# Substitutions in a nanobody designed against the UPF0237 protein DDW16_04025

The binder covers a helix and the neighbouring strand of DDW16_04025, a UPF0237 protein from Bacillota. This surface mixes small and branched hydrophobic side chains with polar and charged ones. The binder is a nanobody (VHH), and numbering runs sequentially along each chain, without an antibody scheme.

Target sequence: MNVKAIVSVIGKDNVGIIAKVSAYLSEIGGNIEDISQTLMQGYFVMIALVDFNKAEVHFAEIEKHFEEMGKKLGLSIRLQREEIFNAMHRI

Starting design: QVQLQESGGGLVQPGGSLRLSCAASGSSISRYNVGWYRQPPGKQREWVATIFTNGNIVYADSVKGRFAISRDNAKNTVYLQMNDLKPEDTAVYYCNAQTIYSESWGQGTQVTVSS

Predicted structure:
Amino acid sequence: MNVKAIVSVIGKDNVGIIAKVSAYLSEIGGNIEDISQTLMQGYFVMIALVDFNKAEVHFAEIEKHFEEMGKKLGLSIRLQREEIFNAMHRI
Amino acid sequence: QVQLQESGGGLVQPGGSLRLSCAASGSSISRYNVGWYRQPPGKQREWVATIFTNGNIVYADSVKGRFAISRDNAKNTVYLQMNDLKPEDTAVYYCNAQTIYSESWGQGTQVTVSS
Repeated sequence: MNVKAIVSVIGKDNVGIIAKVSAYLSEIGGNIEDISQTLMQGYFVMIALVDFNKAEVHFAEIEKHFEEMGKKLGLSIRLQREEIFNAMHRI
Repeated sequence: QVQLQESGGGLVQPGGSLRLSCAASGSSISRYNVGWYRQPPGKQREWVATIFTNGNIVYADSVKGRFAISRDNAKNTVYLQMNDLKPEDTAVYYCNAQTIYSESWGQGTQVTVSS
């Protein structure tokens, strides 16, 4: 089953977060298709598009892992399924 | 434990090119997500590009179209081809090899873009 999601990271600490998020996603079989990042007045914002088609971990476990990682690193890390974005997209 | 050695840095004029190498020893580089990072003078280290274990590649917006990352498994080496270099590309460049349980950094190689 093709399952795509957006991983978003927001916060002030950007050292190594792309590497850490990517390592977890690779370990569980997530395929990172694109990453975009920017700095907005000292805030780091990263968005990654990830395909979980081959992942062997449930979304709830992935969400929990990112919640704990975000707490440890002082960042907001969220996982949002692409299906939700498509349903909310007006155009 | 993988050990990394960067090379290929130097002084280059704007518009020039350099190829950086990240040679790995102690383990196969193909088992890692490998990224290039850079630290400009007086600034925080920033991400540049990553090649994933599955071969997929992503770039920071500031280098898209100018830089190309590649992997040569036979030489156990990851490269960063840097074209159309600009003064703002001046930095120490580091390679990183990462799994969920381990992280290794190289020592860095200096790239200076100046007339």

All structures are predictions, and every binding outcome is computed from them, not measured.

In the starting design, CDR1 and CDR3 meet the target helix between Ala19 and Glu27, while CDR2 follows the strand from Asn31 to Ile35. Framework Trp47 rests against target Ile18, Ile35 and Gln37. Each variant is made from the running best, initially the starting design.

## E103I

E103I replaces a CDR3 glutamate that only grazes target Lys20. Predicted affinity is much lower. The variant cannot be placed reliably on the target, but the loss suggests that a negative charge near the lysine is useful even with little direct contact.

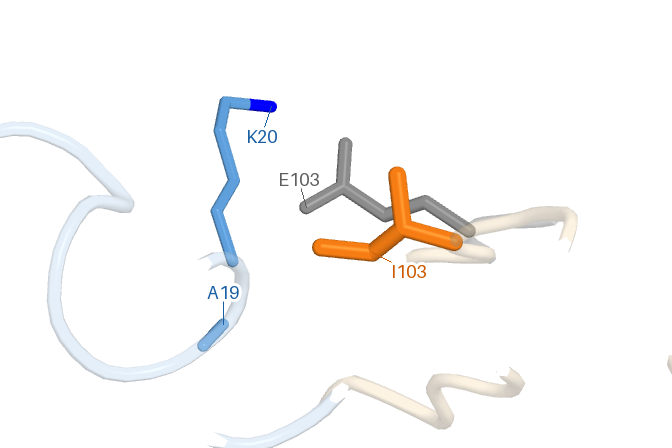
E103I is laid onto the earlier design's pose, with the old side chain in gray, the new one in orange and target Ala19 and Lys20 in blue. Each close-up shows one of several predicted models, with close polar atoms joined by dashes; only those that persist from model to model count as bonds in the text.

## F52G and N54Q

In CDR2, F52G removes a ring that lies against target Ile32, and N54Q lengthens an amide that hydrogen-bonds to target Asn31. The pair has much lower predicted affinity, and its binding mode is uncertain. A cavity left by glycine or a displaced amide could each be responsible.

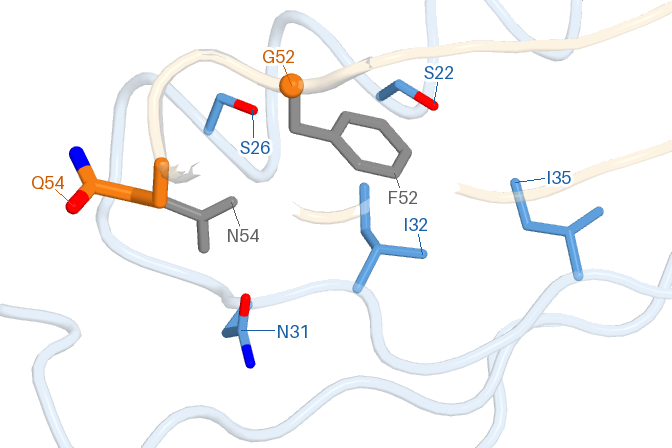
F52G and N54Q are overlaid on the earlier pose near target Ser26, Asn31 and Ile32.

## N33V and N54R

N33V alters a CDR1 asparagine that hydrogen-bonds to target Ser26 and the backbone of Ser22, while N54R replaces the CDR2 partner of target Asn31. Together they lower predicted affinity sharply, and no dependable pose emerges. Valine's side chain cannot hydrogen-bond and arginine is far longer than asparagine, so either site may suffer.

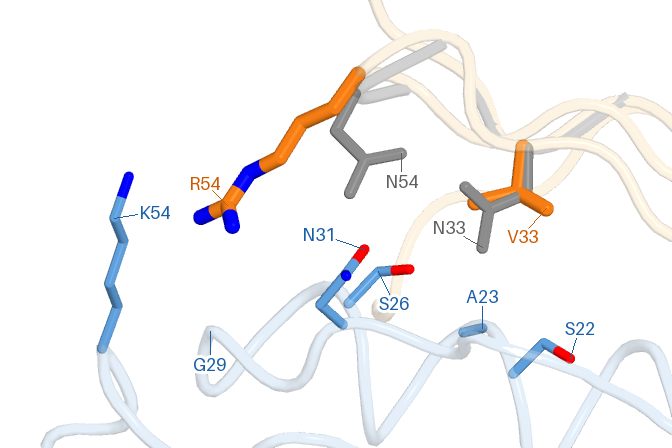
N33V and N54R are placed on the earlier pose beside target Ser22, Ser26 and Asn31.

## I100Y

I100Y puts an aromatic ring where a CDR3 isoleucine leans on target Glu27. Predicted affinity is essentially unchanged, and the running best keeps isoleucine. The tyrosine reaches target Tyr24 and His65 as well as Glu27, so the site appears to have room for a larger residue without rewarding it.

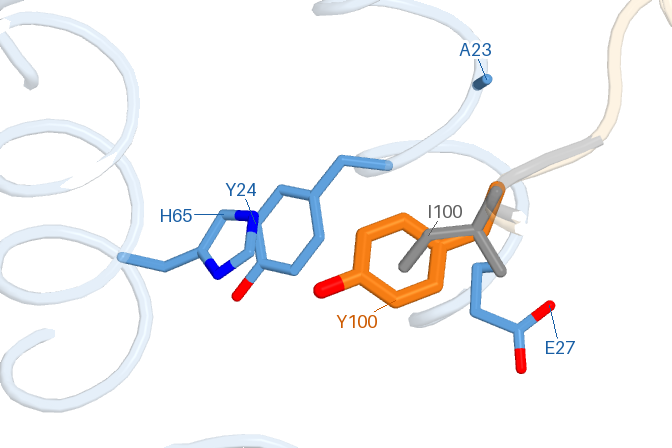
I100Y is shown with target Ala23, Tyr24, Glu27 and His65.

## N54Y and N56S

N54Y and N56S exchange CDR2 asparagines that hydrogen-bond to target Asn31 and the backbone of Ile32, respectively. This variant has lower predicted affinity. Its contacts are unresolved, although tyrosine may be too bulky, or serine too short, to preserve the bonds along the strand.

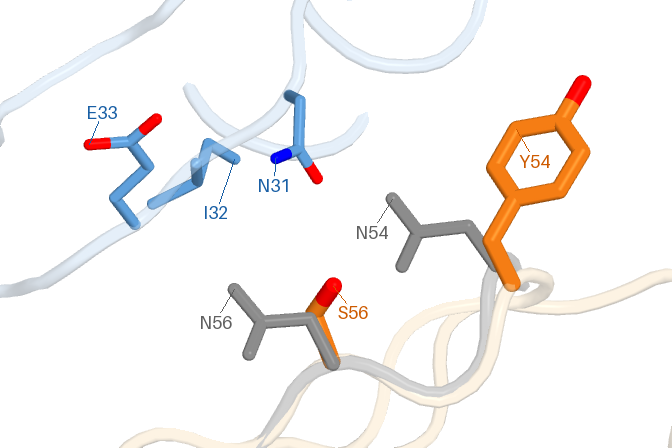
N54Y and N56S are superimposed on the earlier pose near target Asn31, Ile32 and Glu33.

## N54G

N54G alone removes the CDR2 side chain that bonds to target Asn31. Predicted affinity is lower, and the pose is uncertain. The asparagine therefore seems to contribute, through its hydrogen bond or by keeping the loop less flexible than glycine does.

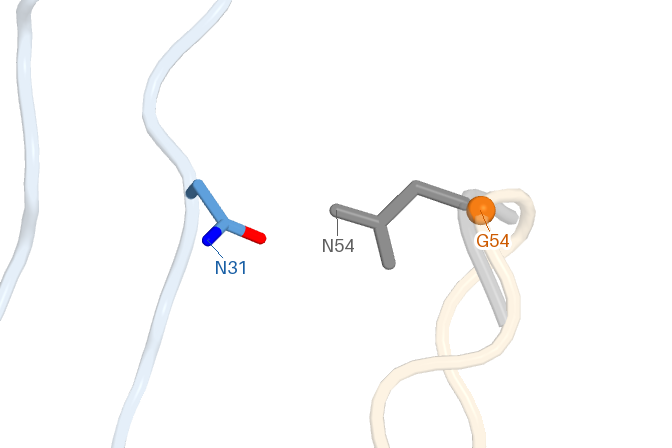
N54G is laid onto the earlier pose next to target Asn31.

## N54S and Q98L

N54S shortens the CDR2 partner of target Asn31, and Q98L replaces a CDR3 glutamine lying against target Ala19. The result is lower predicted affinity, with no trustworthy placement. Both substitutions remove an amide, and their effects cannot be separated here.

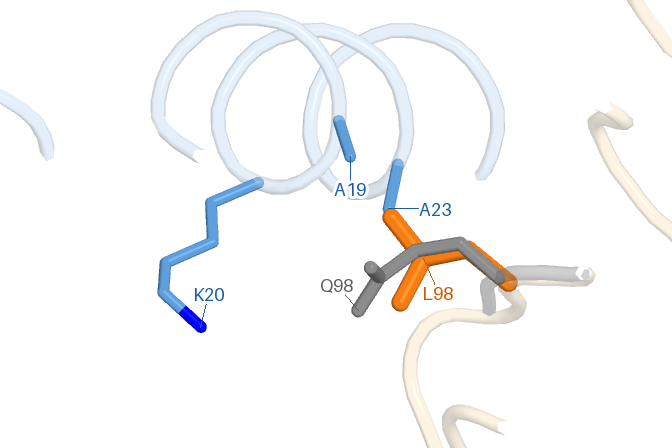
Q98L is overlaid on the earlier pose with target Ala19, Lys20 and Ala23.

## Q98L and I100Y

Q98L and I100Y change the CDR3 residues that meet target Ala19 and Glu27, respectively. Predicted affinity falls far below that of the running best, and the new contacts cannot be assigned. Because I100Y alone is neutral, leucine is the likelier cause, although the substitutions may interact.

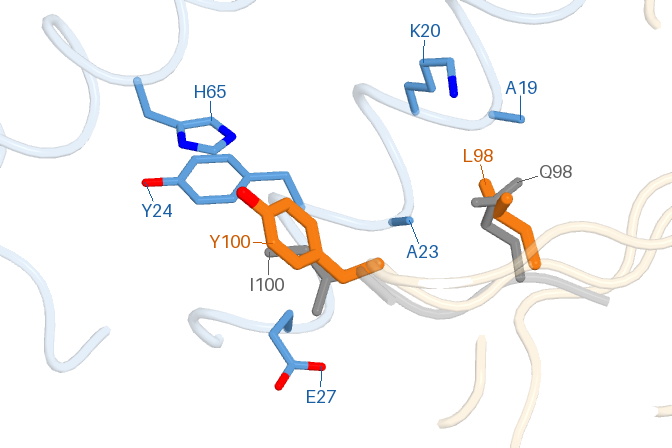
Q98L and I100Y appear with target Ala19, Lys20, Ala23, Tyr24, Glu27 and His65.

## N54S and V58K

N54S, at the contact with target Asn31, is combined with V58K, which replaces a CDR2 valine resting on target Asp34 and Ile35. Predicted affinity is much lower, and the complex is poorly defined. Lysine might in principle pair with the aspartate, but a long charged chain may fit badly where valine sits. The serine could also contribute.

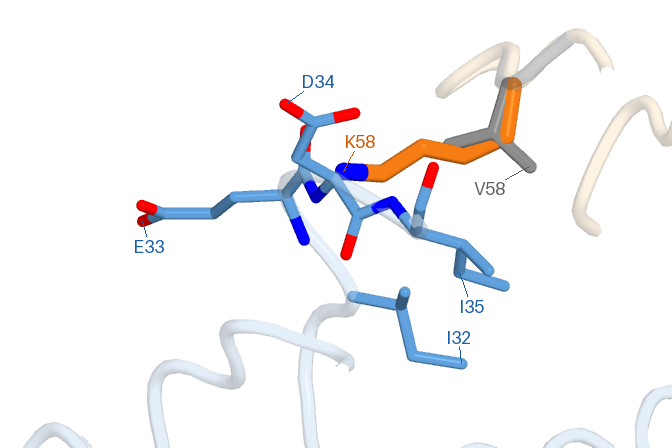
V58K is placed on the earlier pose along target Ile32, Glu33, Asp34 and Ile35.

## T99D

T99D introduces a carboxylate at a CDR3 threonine in marginal contact with target Ala23. The substitution lowers predicted affinity and leaves the pose in doubt. Alanine offers no partner for a charge, and losing the branched threonine may also alter the loop.

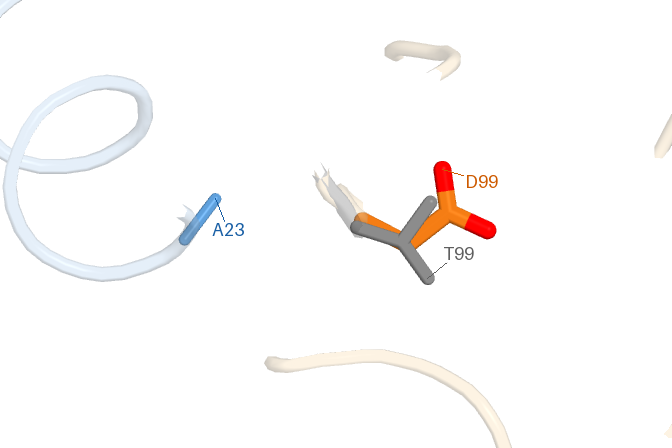
T99D is shown beside target Ala23.

## I100G

I100G strips away the CDR3 side chain that lies against target Glu27. Much lower predicted affinity follows, without a reliable model of the complex. Since tyrosine is tolerated here, the position probably needs bulk, either to cover the helix or to restrain the loop.

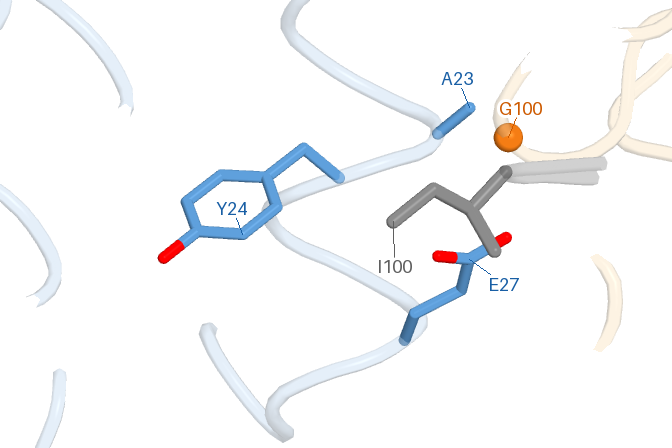
I100G is shown with target Ala23, Tyr24 and Glu27.

## S30R

S30R replaces a CDR1 serine that has no consistent contact with the target. Predicted affinity is higher, and this variant becomes the running best. The arginine makes no lasting contact either, although binder Gln98 now also rests against target Lys20. The contacts do not clearly explain the gain, which may be indirect.

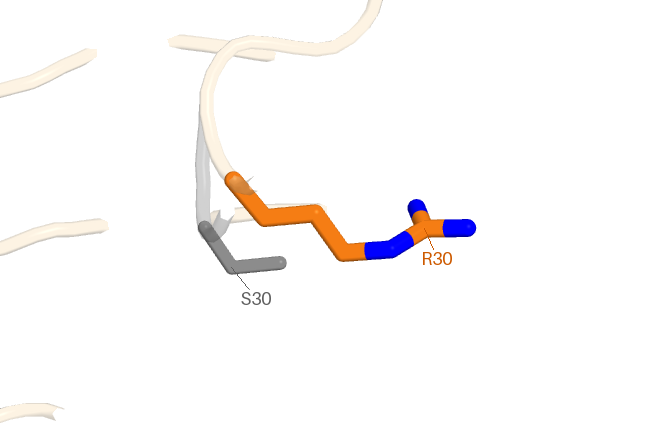
S30R is shown with no target residue close enough to be drawn.

## F52Q and Y101D

With Arg30 in place, F52Q exchanges the CDR2 ring on target Ile32 for an amide, and Y101D changes a CDR3 tyrosine without a stable target contact. Predicted affinity is much higher, and both substitutions join the running best.

Binder Gln52 still lies against Ile32 and adds hydrogen bonds to target Ser26 and the backbone of Gly30 and Ile32. Binder Asp101 finds no steady partner. Elsewhere, binder Asn33 trades its hydrogen bond to the target Ser22 backbone for close contact with Ser22 and Ala23. Binder Asn56 likewise trades a hydrogen bond for packing at target Asn31, and binder Ile100 loses contact with target Ala23. Glutamine bridging the helix and strand is a plausible source of the gain, but neither substitution is tested alone.

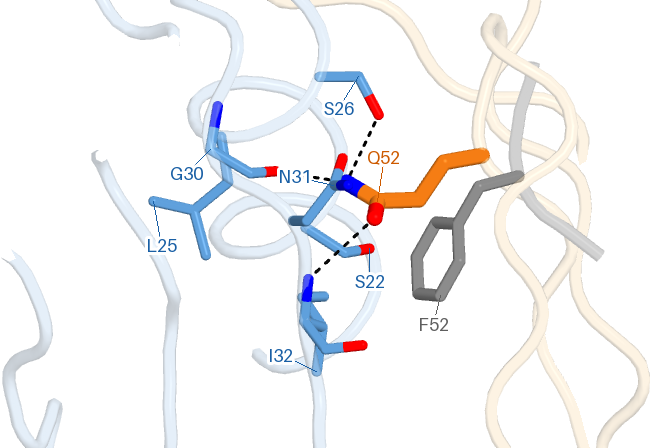
F52Q is shown among target Ser26, Gly30, Asn31 and Ile32.

## Q52E and I100L

Q52E puts a charge on the CDR2 residue bonded to target Ser26, Gly30 and Ile32. I100L moves the branch of a CDR3 side chain that now touches target Tyr24 and Glu27. The variant's predicted affinity is much lower.

Leucine keeps the isoleucine's contacts, whereas glutamate retains only the bond to Ser26. Binder Asn33 reverts from packing against target Ser22 and Ala23 to bonding with the Ser22 backbone. Glutamate lacks the amide NH₂ that can donate to backbone carbonyls, which is a likely explanation, though leucine may share responsibility.

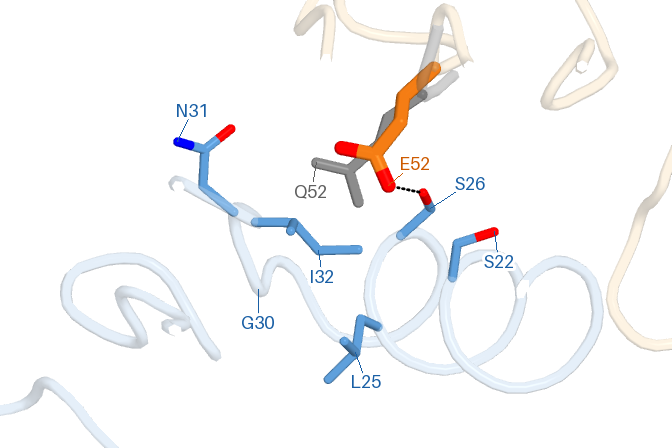
Q52E appears with target Ser26, Gly30, Asn31 and Ile32.

## Q98L

Q98L is now made alone, at a CDR3 glutamine that spans target Ala19, Lys20 and Ala23. It gives much lower predicted affinity and no settled pose. This agrees with both earlier variants containing it and suggests that the site needs glutamine's reach or polarity, despite the nearby alanines.

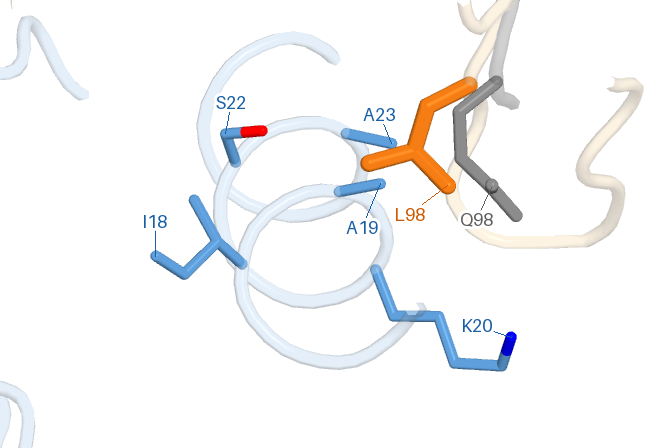
Q98L is superimposed on the earlier pose near target Ala19, Lys20 and Ala23.

## N33H and N56S

N33H changes the CDR1 residue that touches target Ser22 and Ala23 and bonds to Ser26. N56S shortens the CDR2 residue that touches target Asn31 and bonds to the Ile32 backbone. Predicted affinity is far lower, and the binder's placement is unclear. Histidine may crowd the helix, or serine may fall short of the strand.

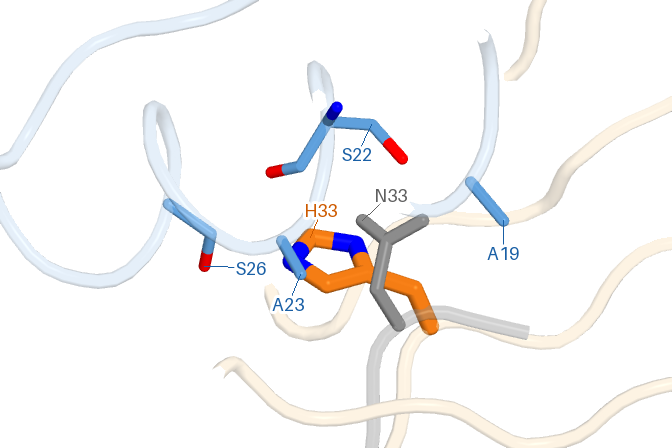
N33H is shown with target Ala19, Ser22, Ala23 and Ser26.

## N33F

N33F alone replaces the CDR1 asparagine seated against target Ser22, Ala23 and Ser26. Predicted affinity drops steeply, and the contacts cannot be established. Alongside the variants containing valine or histidine here, this suggests that the position needs a compact side chain able to hydrogen-bond.

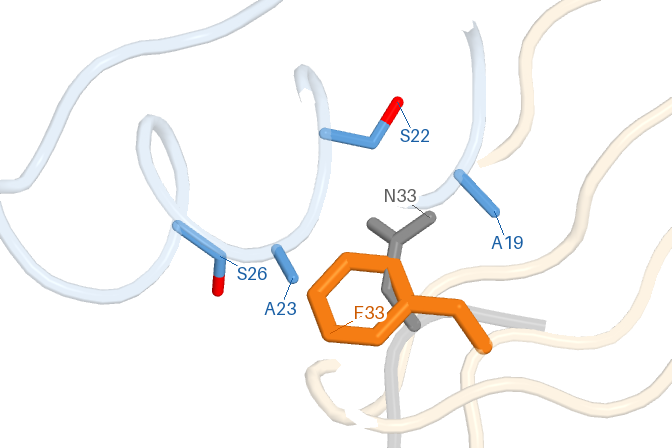
N33F appears beside target Ala19, Ser22, Ala23 and Ser26.

## T99I and I100M

In CDR3, T99I replaces the threonine that brushes target Ala23, and I100M replaces the isoleucine against target Tyr24 and Glu27. The combination has much lower predicted affinity. Binder Ile99 has no persistent target contact and Met100 only skims Glu27, while binder Asn56 regains a hydrogen bond to target Asn31. CDR3 appears to sit less snugly on the helix, which either substitution could cause.

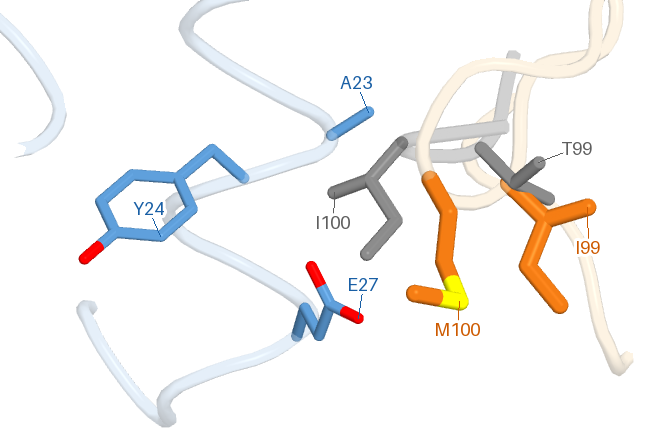
T99I and I100M are shown with target Ala23, Tyr24 and Glu27.

## The design carrying S30R, F52Q and Y101D

The best design overall carries S30R, F52Q and Y101D. Its predicted affinity is much higher than that of the starting design, and its interface is modelled with moderate confidence.

Final sequence: QVQLQESGGGLVQPGGSLRLSCAASGSSIRRYNVGWYRQPPGKQREWVATIQTNGNIVYADSVKGRFAISRDNAKNTVYLQMNDLKPEDTAVYYCNAQTIDSESWGQGTQVTVSS

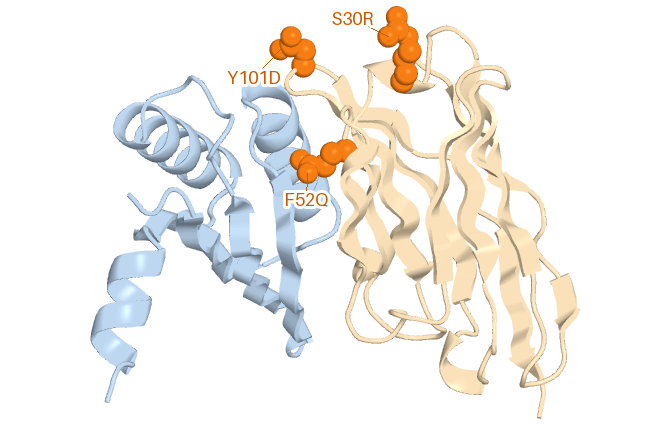
The whole final complex is shown with the target in pale blue, the binder in pale orange and the side chains changed by S30R, F52Q and Y101D as orange spheres.

## What the target wants from a binder

The predictions favor neutral amides of the right length at the centre of the interface. Binder Gln52 links target Ser26 to the backbone of Gly30 and Ile32, and binder Asn33 fits closely against the helix. Binder Asn54 and Asn56 hydrogen-bond to the strand, while Gln98 covers target Ala19, Lys20 and Ala23.

Around these, the models favor hydrophobic contact from binder Val58 on the strand and a substantial side chain, isoleucine or tyrosine, at position 100 on the helix. They also favor an acid at position 103, which forms a salt bridge with target Lys20 in the final design. Binder Arg30 raises predicted affinity without a steady contact, and the separate value of Asp101 is unknown.

The framework also takes part, although no variant tests it. Binder Trp47 lies against target Ile18, Ile35 and Gln37, binder Tyr37 bonds to the target Ala19 backbone, and binder Lys64 pairs with target Asp34, which also has the like charge of binder Asp61 nearby.

The predictions disfavor phenylalanine at binder position 33, glycine at 54 or 100, leucine at 98, aspartate at 99 and isoleucine at 103. Glycine or glutamate at 52, serine at 56 and lysine at 58 also look unfavorable, as does the T99I and I100M combination, but that evidence comes only from paired substitutions.